Side-chain swaps in a minibinder against a mycobacterial DUF222 protein

The site on this DUF222 domain-containing protein from Mycobacteriaceae posed a problem of mixed chemistry. A helical surface of glycine, alanine and isoleucine lay among arginines, tyrosines and acidic residues, so a binder had to cover a nonpolar patch while accommodating charges of both signs. All structures and binding outcomes described here were computed by a predictive model, and none was measured.

Target sequence: MSTTARRPEPIGIDDDFELLEEQIAALKELARLDDVPEGRAYDFGIRWGAALAGRFRRLVHYSCLGVLDEPAERRFQSLCGDLRSVSELIERFDLARPRFTDTPSHPTLR

Starting minibinder, 91 residues: MSKLDKIIEEVKEMFEEYFDQYEEIFDDLDERFKKRIKEIFYAFLEDLEYYKHDFEGFSYEELIKIIKDMFDLMQEFLQFQFEKFKKKKKQ

The binder met the target mainly through its second and third helices. In each round, a script made swaps in the parent sequence, meaning the best binder so far.

Round 1. Gly57Ser, Ile66His and Gln81Phe were together predicted to weaken binding greatly. Binder Gly57 had grazed target Arg7 and Pro8, while Ile66 and Gln81 in helix 3 had rested on target His61 and Ile46, respectively. The variant could not be placed reliably. A polar ring at 66 or a bulky one at 81 may have fitted poorly, but the effects were not separable.

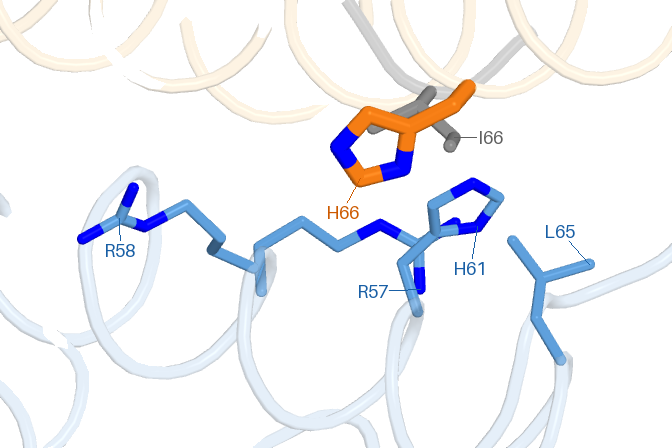
Ile66His near target Arg57, Arg58, His61 and Leu65, with the old side chain in gray, the new one in orange and target residues in blue. In every panel, a dashed line is a polar contact in that particular model; the text goes by what most predictions agree on, which may be fewer bonds.

Round 2. Met74Ser was predicted to be harmful. The methionine, in helix 3, had covered target Ala50 and Ala53, and no dependable complex emerged with serine. Because alanines project so little, the binder probably needed a long nonpolar side chain to reach them.

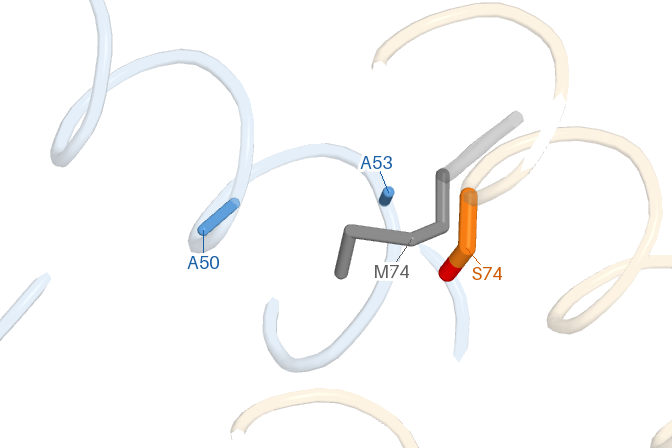
Met74Ser with target Ala50 and Ala53.

Round 3. With Ala43Ile, Gln81Met and Lys88Arg, predicted affinity increased. Binder Met81 kept the glutamine's contact with target Ile46 and also reached Tyr42, plausibly a better match for these largely nonpolar side chains. Arg88 preserved the salt bridge to target Glu38, and position 43 made no consistent contact before or after. Elsewhere, binder Tyr51 and Glu62 lost polar links to target Asp16 and Arg7. No swap could be credited alone, and all three entered the parent sequence.

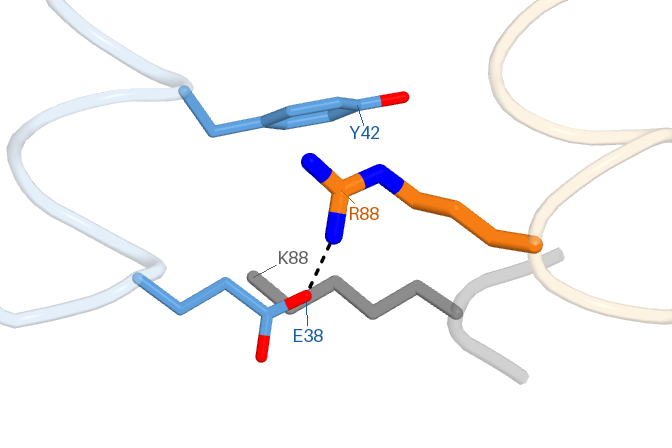
Lys88Arg with target Glu38 and Tyr42.

Round 4. Met70Phe was predicted to be strongly deleterious. Binder Met70, in helix 3, had lain against target Gly54, Arg57 and Arg58. The variant had no well-defined placement, which suggested that a rigid ring could not occupy a space that a flexible chain had fitted.

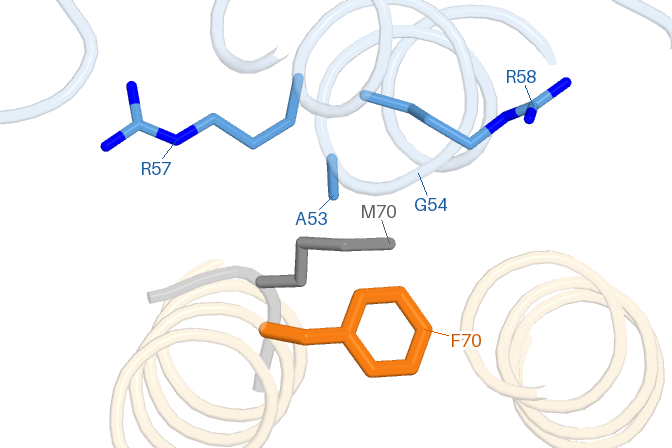
Met70Phe with target Ala53, Gly54, Arg57 and Arg58.

Round 5. The variant carrying Asp54Lys, Phe77Ile and Phe80Trp was predicted to bind far more weakly. Binder Asp54, in helix 2, had formed a salt bridge with target Arg58 and hydrogen bonds with Tyr62 and the Ile11 backbone. Phe77 had covered target Ile46, Gly49 and Ala50, and Phe80 had met target Asp94 and Leu95. The new arrangement was uncertain. Charge reversal beside Arg58 was a plausible cause, as was reshaping either aromatic contact.

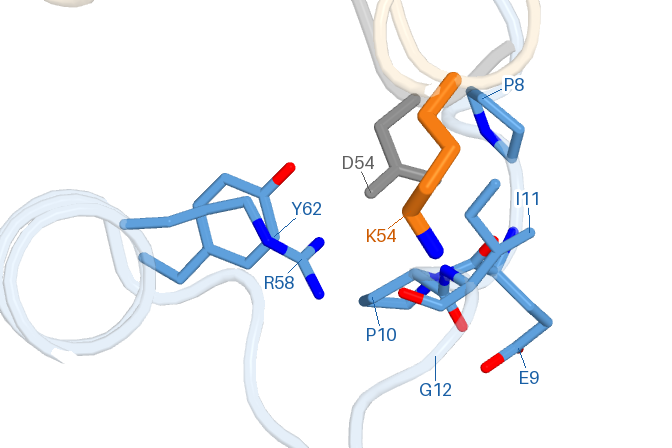
Asp54Lys laid onto the earlier design's pose, with target Pro10, Ile11, Arg58 and Tyr62.

Round 6. Asp69Ser, Leu73Pro and Lys84Arg were predicted to be very harmful. Binder Asp69 had paired with target Arg57 and His61, Leu73 had touched target Ala53, Arg57 and Arg99, and Lys84 had hydrogen-bonded to the backbone of target Asp94. No trustworthy complex was obtained. Proline may have distorted helix 3, with the loss of an acid facing arginine possibly adding to the cost.

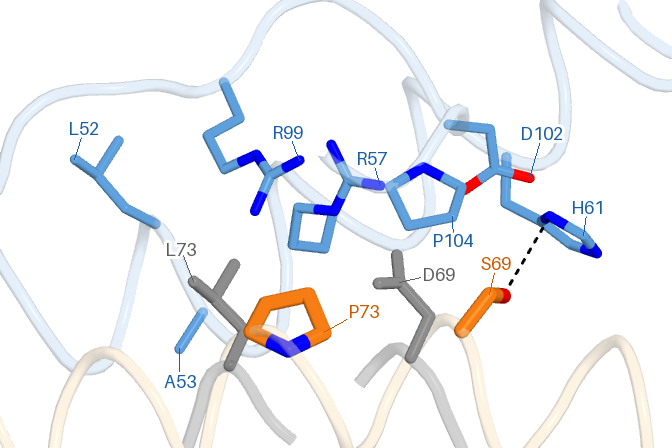
Asp69Ser and Leu73Pro with target Ala53, Arg57, His61 and Arg99.

Round 7. Asp28Glu, Arg36Lys and Tyr50Ile were predicted to strengthen binding. Binder Arg36, in helix 2, had touched target Asp43 and Ile46 but sat near the like charge of Arg47. Lys36 kept the Ile46 contact and formed a salt bridge with Asp43, so better charge pairing was a possible, though unisolated, explanation. Ile50 gave up the tyrosine's contact with target Ile11 and only brushed Arg55, while position 28 stayed out of the interface. All three swaps were carried forward.

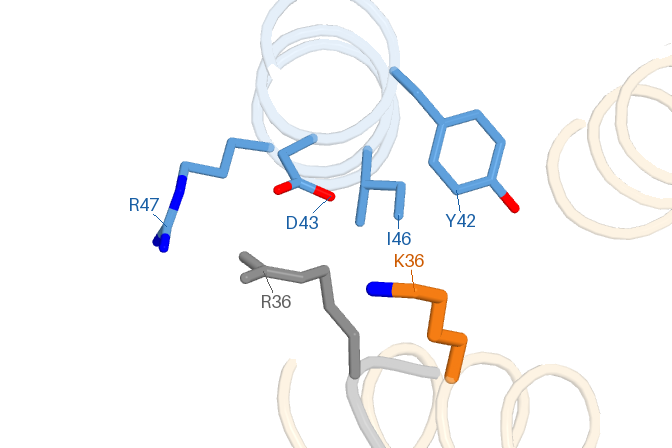
Arg36Lys with target Tyr42, Asp43, Ile46 and Arg47.

Round 8. Predicted affinity decreased sharply with Met14Tyr, Ile40Phe and Glu76Asn. Binder Ile40 had leaned on target Ile46, Glu76 had paired with target Arg99, and Met14 in helix 1 had made no lasting target contact. Without a reliable structure of the complex, crowding at 40, lost charge at 76 and a disturbed binder fold all remained possible.

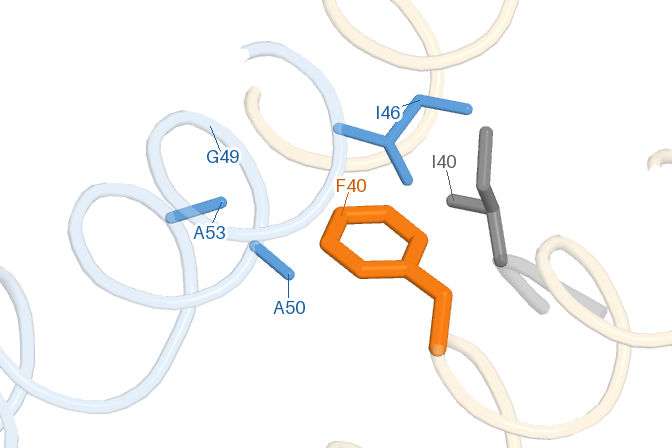
Ile40Phe with target Ile46, Gly49, Ala50 and Ala53.

Round 9. Asp47Ser alone was predicted to weaken binding greatly. The aspartate, in helix 2, had formed a salt bridge with target Arg55, and the serine variant found no convincing placement. This suggested that the charge pair was an important anchor that a neutral hydroxyl could not replace.

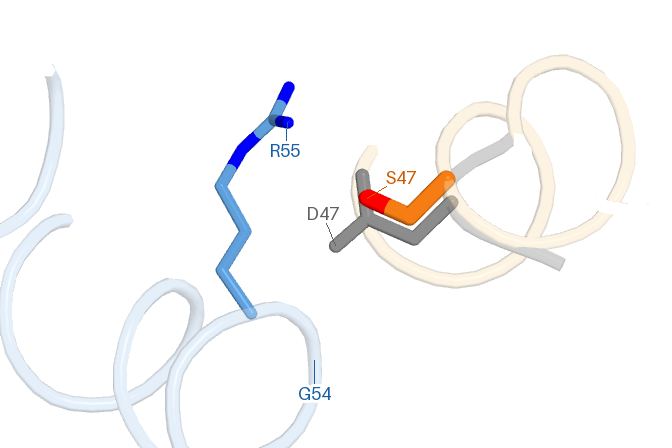
Asp47Ser with target Gly54 and Arg55.

Round 10. Ile50Gln, Tyr51Pro and Asp54Leu were predicted to be highly deleterious. Binder Leu54 touched target Pro10 and Ile11 but lacked the aspartate's polar bonds to Arg58, Tyr62 and the Gly12 backbone. Tyr51 had lain along target Arg55 and Arg58, whereas proline scarcely reached Arg58, and Gln50 lost a marginal contact with Arg55. The missing polar bonds and a proline within helix 2 may both have contributed.

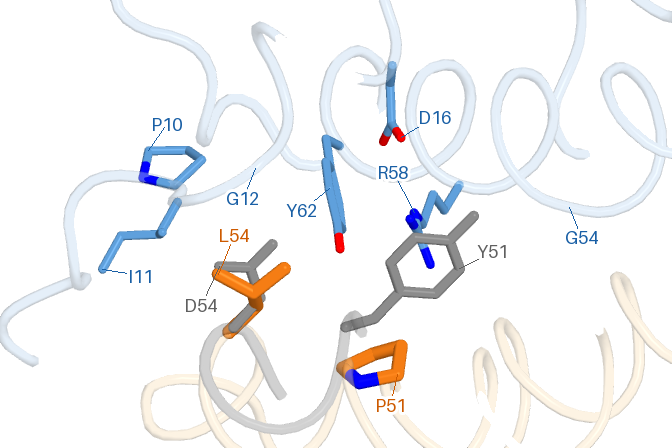
Asp54Leu and Tyr51Pro with target Pro10, Ile11, Gly12, Arg58 and Tyr62.

Round 11. With Asp54Glu, Glu62Asp and Phe77Leu, the design was predicted to bind much more weakly, and its position on the target was unresolved. Glutamate kept the charge of binder Asp54 but may have been too long for the bonds to target Gly12, Arg58 and Tyr62. Leucine may equally have covered target Ile46, Gly49 and Ala96 less well than Phe77. Binder Glu62 had only skimmed target Leu65.

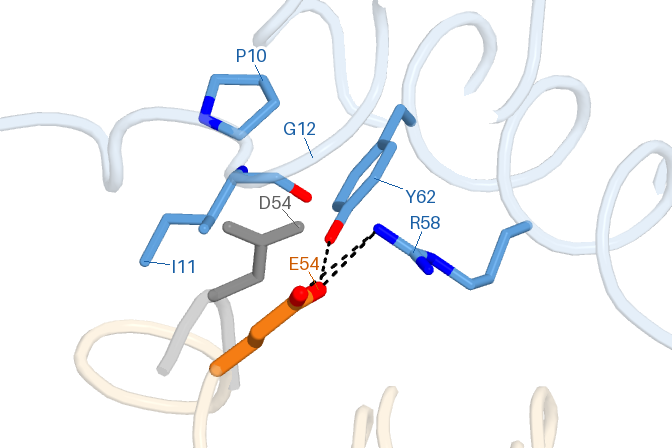
Asp54Glu with target Pro10, Ile11, Gly12, Arg58 and Tyr62.

Round 12. Leu73Ser was predicted to be beneficial. The leucine, in helix 3, had contacted target Ala53 and Arg57. Serine kept the Ala53 contact and hydrogen-bonded to target Arg99, which lost its salt bridge to binder Glu76. Further along the interface, binder Asp54 and Ile66 gained contacts with target Pro10 and Tyr62, respectively. A small hydroxyl group apparently suited these arginine-rich surroundings, without the backbone strain expected of proline in round 6. Ser73 joined the parent sequence.

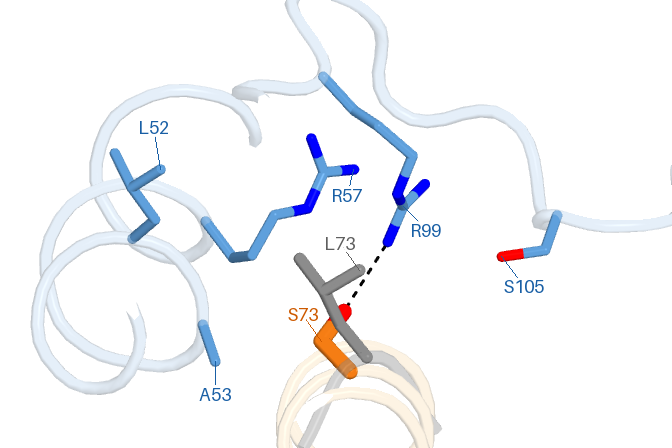
Leu73Ser with target Ala53, Arg57, Arg99 and Ser105.

Round 13. Phe33Glu, Lys36His and Asp54Gly were predicted to be harmful. Binder Glu33 hardly reached target Tyr42, on which the phenylalanine had rested, and His36 made a hydrogen bond to target Asp43 in place of a salt bridge. Gly54 lost the polar bonds to target Ile11, Arg58 and Tyr62. Each swap reduced a helix 2 interaction, so the cost may have been shared.

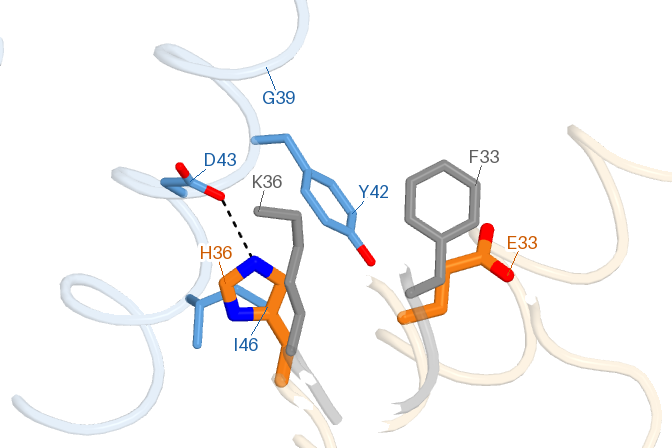
Lys36His and Phe33Glu with target Gly39, Tyr42, Asp43 and Ile46.

Round 14. Glu23Leu was predicted to weaken binding. Neither side chain at this helix 1 position engaged the target, so direct contacts did not explain the result. Among several shifts elsewhere, binder Lys36 lost its salt bridge to target Asp43 and approached Arg47, hinting at an indirect effect.

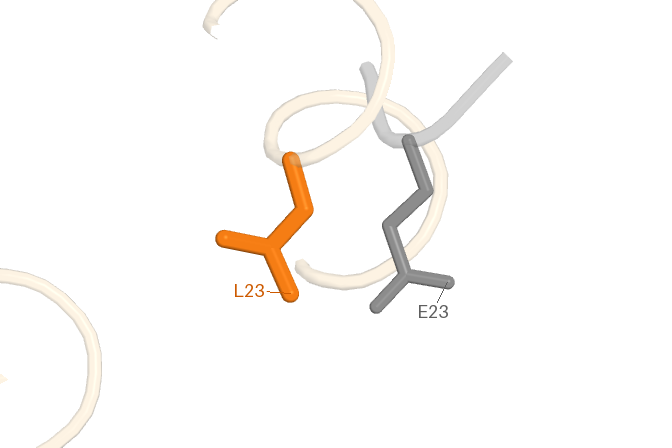
Glu23Leu, with no target residue close enough to be drawn.

Round 15. Predicted affinity decreased with Met81Leu. Leucine settled against target Ile46, which the methionine by then only grazed, but binder Lys36 and Lys84 lost contact with target Tyr42, and binder Ile43 with target Ala50. The branched side chain may have gained its local contact at the expense of the surrounding fit.

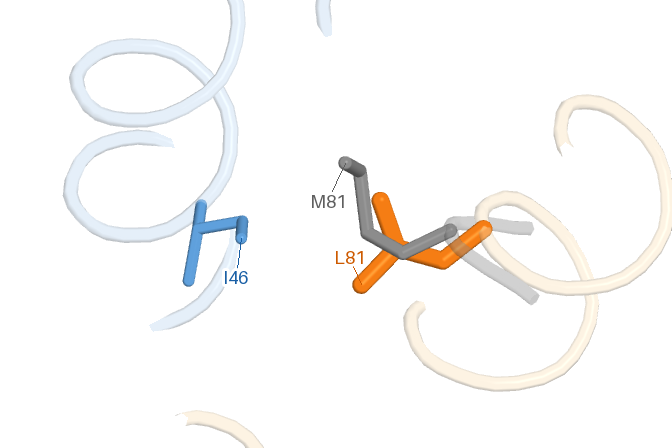
Met81Leu with target Ile46.

Round 16. Phe19Tyr, Glu62Asp and Lys65Arg were predicted to be neutral. Binder positions 62 and 65 lost their salt bridges to target Arg7 and Asp102 but stayed against Leu65 and His61, and position 19 remained uninvolved. Binder Tyr51 gained a hydrogen bond to target Asp16. The lost bridges were perhaps dispensable or compensated, and the parent sequence was kept.

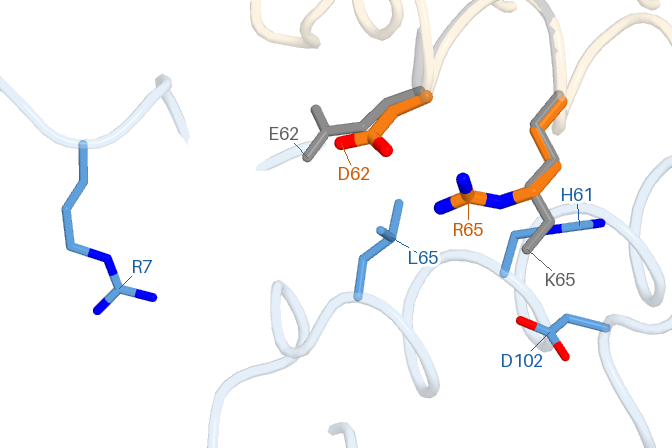
Lys65Arg and Glu62Asp with target Arg7, His61, Leu65 and Asp102.

Round 17. Glu31Lys, Glu39Ile and Asp54Gly were predicted to be deleterious. Binder position 31 had no regular target partner in either form, and Ile39 touched target Ile46 less than glutamate had. Gly54 again gave up the bonds to target Ile11, Arg58 and Tyr62, which seemed the likeliest cause, although the swap was not tested alone.

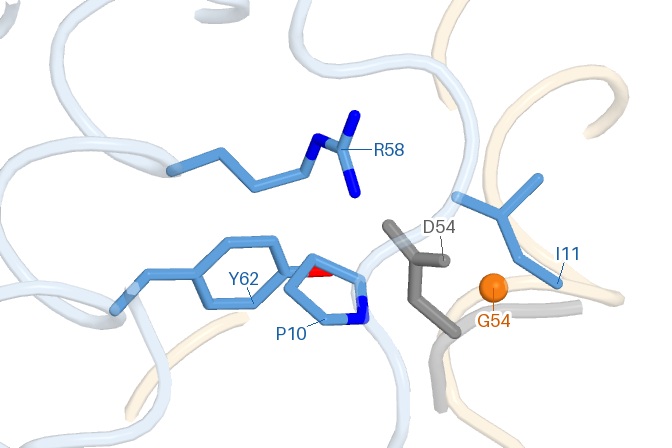
Asp54Gly with target Pro10, Ile11, Arg58 and Tyr62.

Round 18. The variant with Asp69Glu, Met70Leu and Lys84Gly was predicted to bind more weakly. Binder Glu69 kept the salt bridge to target Arg57, but lost the aspartate's bonds to Arg99 and His61 and came near the like charge of Asp102. Gly84 abandoned target Tyr42 and Asp94, and binder Lys65 lost its bridge to Asp102. These losses apparently outweighed the gains, which included closer contact of Leu70 with target Arg57 and Arg58 and a restored bridge from binder Glu76 to Arg99.

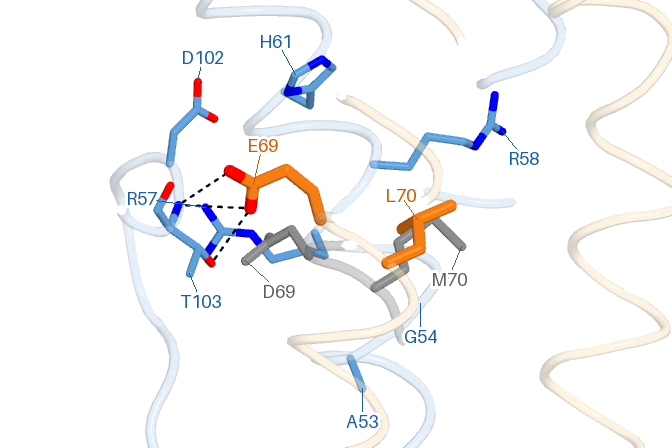
Asp69Glu and Met70Leu with target Arg57, Arg58, His61 and Asp102.

The best design was that of round 12, which carried Asp28Glu, Arg36Lys, Ala43Ile, Tyr50Ile, Leu73Ser, Gln81Met and Lys88Arg. It was predicted to bind far more tightly than the starting design, and its interface was modelled with confidence.

Final sequence: MSKLDKIIEEVKEMFEEYFDQYEEIFDELDERFKKKIKEIFYIFLEDLEIYKHDFEGFSYEELIKIIKDMFDSMQEFLQFMFEKFKKRKKQ

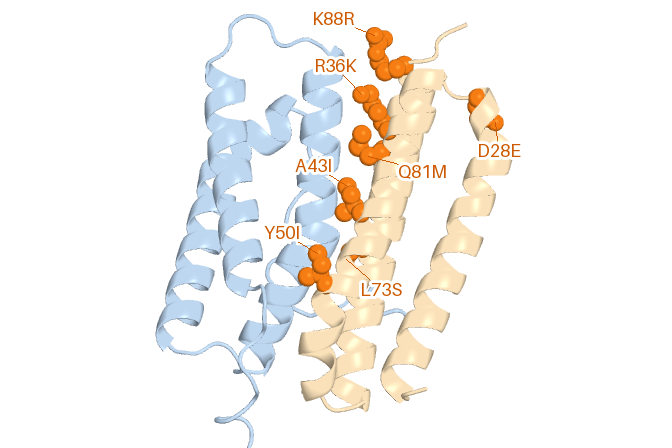
The whole final complex, with the target in pale blue, the binder in pale orange and the side chains that differ from the start as orange spheres.

The predictions favored short acidic side chains opposite the target's arginines: binder Asp47 against Arg55, Asp54 against Arg58, and Asp69 against Arg57 and Arg99. Only Asp47 was tested alone, but every variant that replaced Asp54 was predicted to bind more weakly. Over the target's nonpolar stretch from Ile46 to Gly54, they favored flexible methionines at binder positions 70 and 74 and, less certainly, phenylalanine at 77, with a small polar serine at 73 beside target Arg99. Around target Glu38, Tyr42, Asp43 and Asp94, the preferred binder combined Phe33, Phe80, Met81 and Phe85 with positive side chains at 36, 84 and 88.

Single swaps argued against serine at 47 or 74, phenylalanine at 70, and leucine at 23 or 81. Combined swaps suggested also avoiding proline in the contacting helices, lengthened acids at 54 and 69, and like charges near target Arg47, Arg58 or Asp102.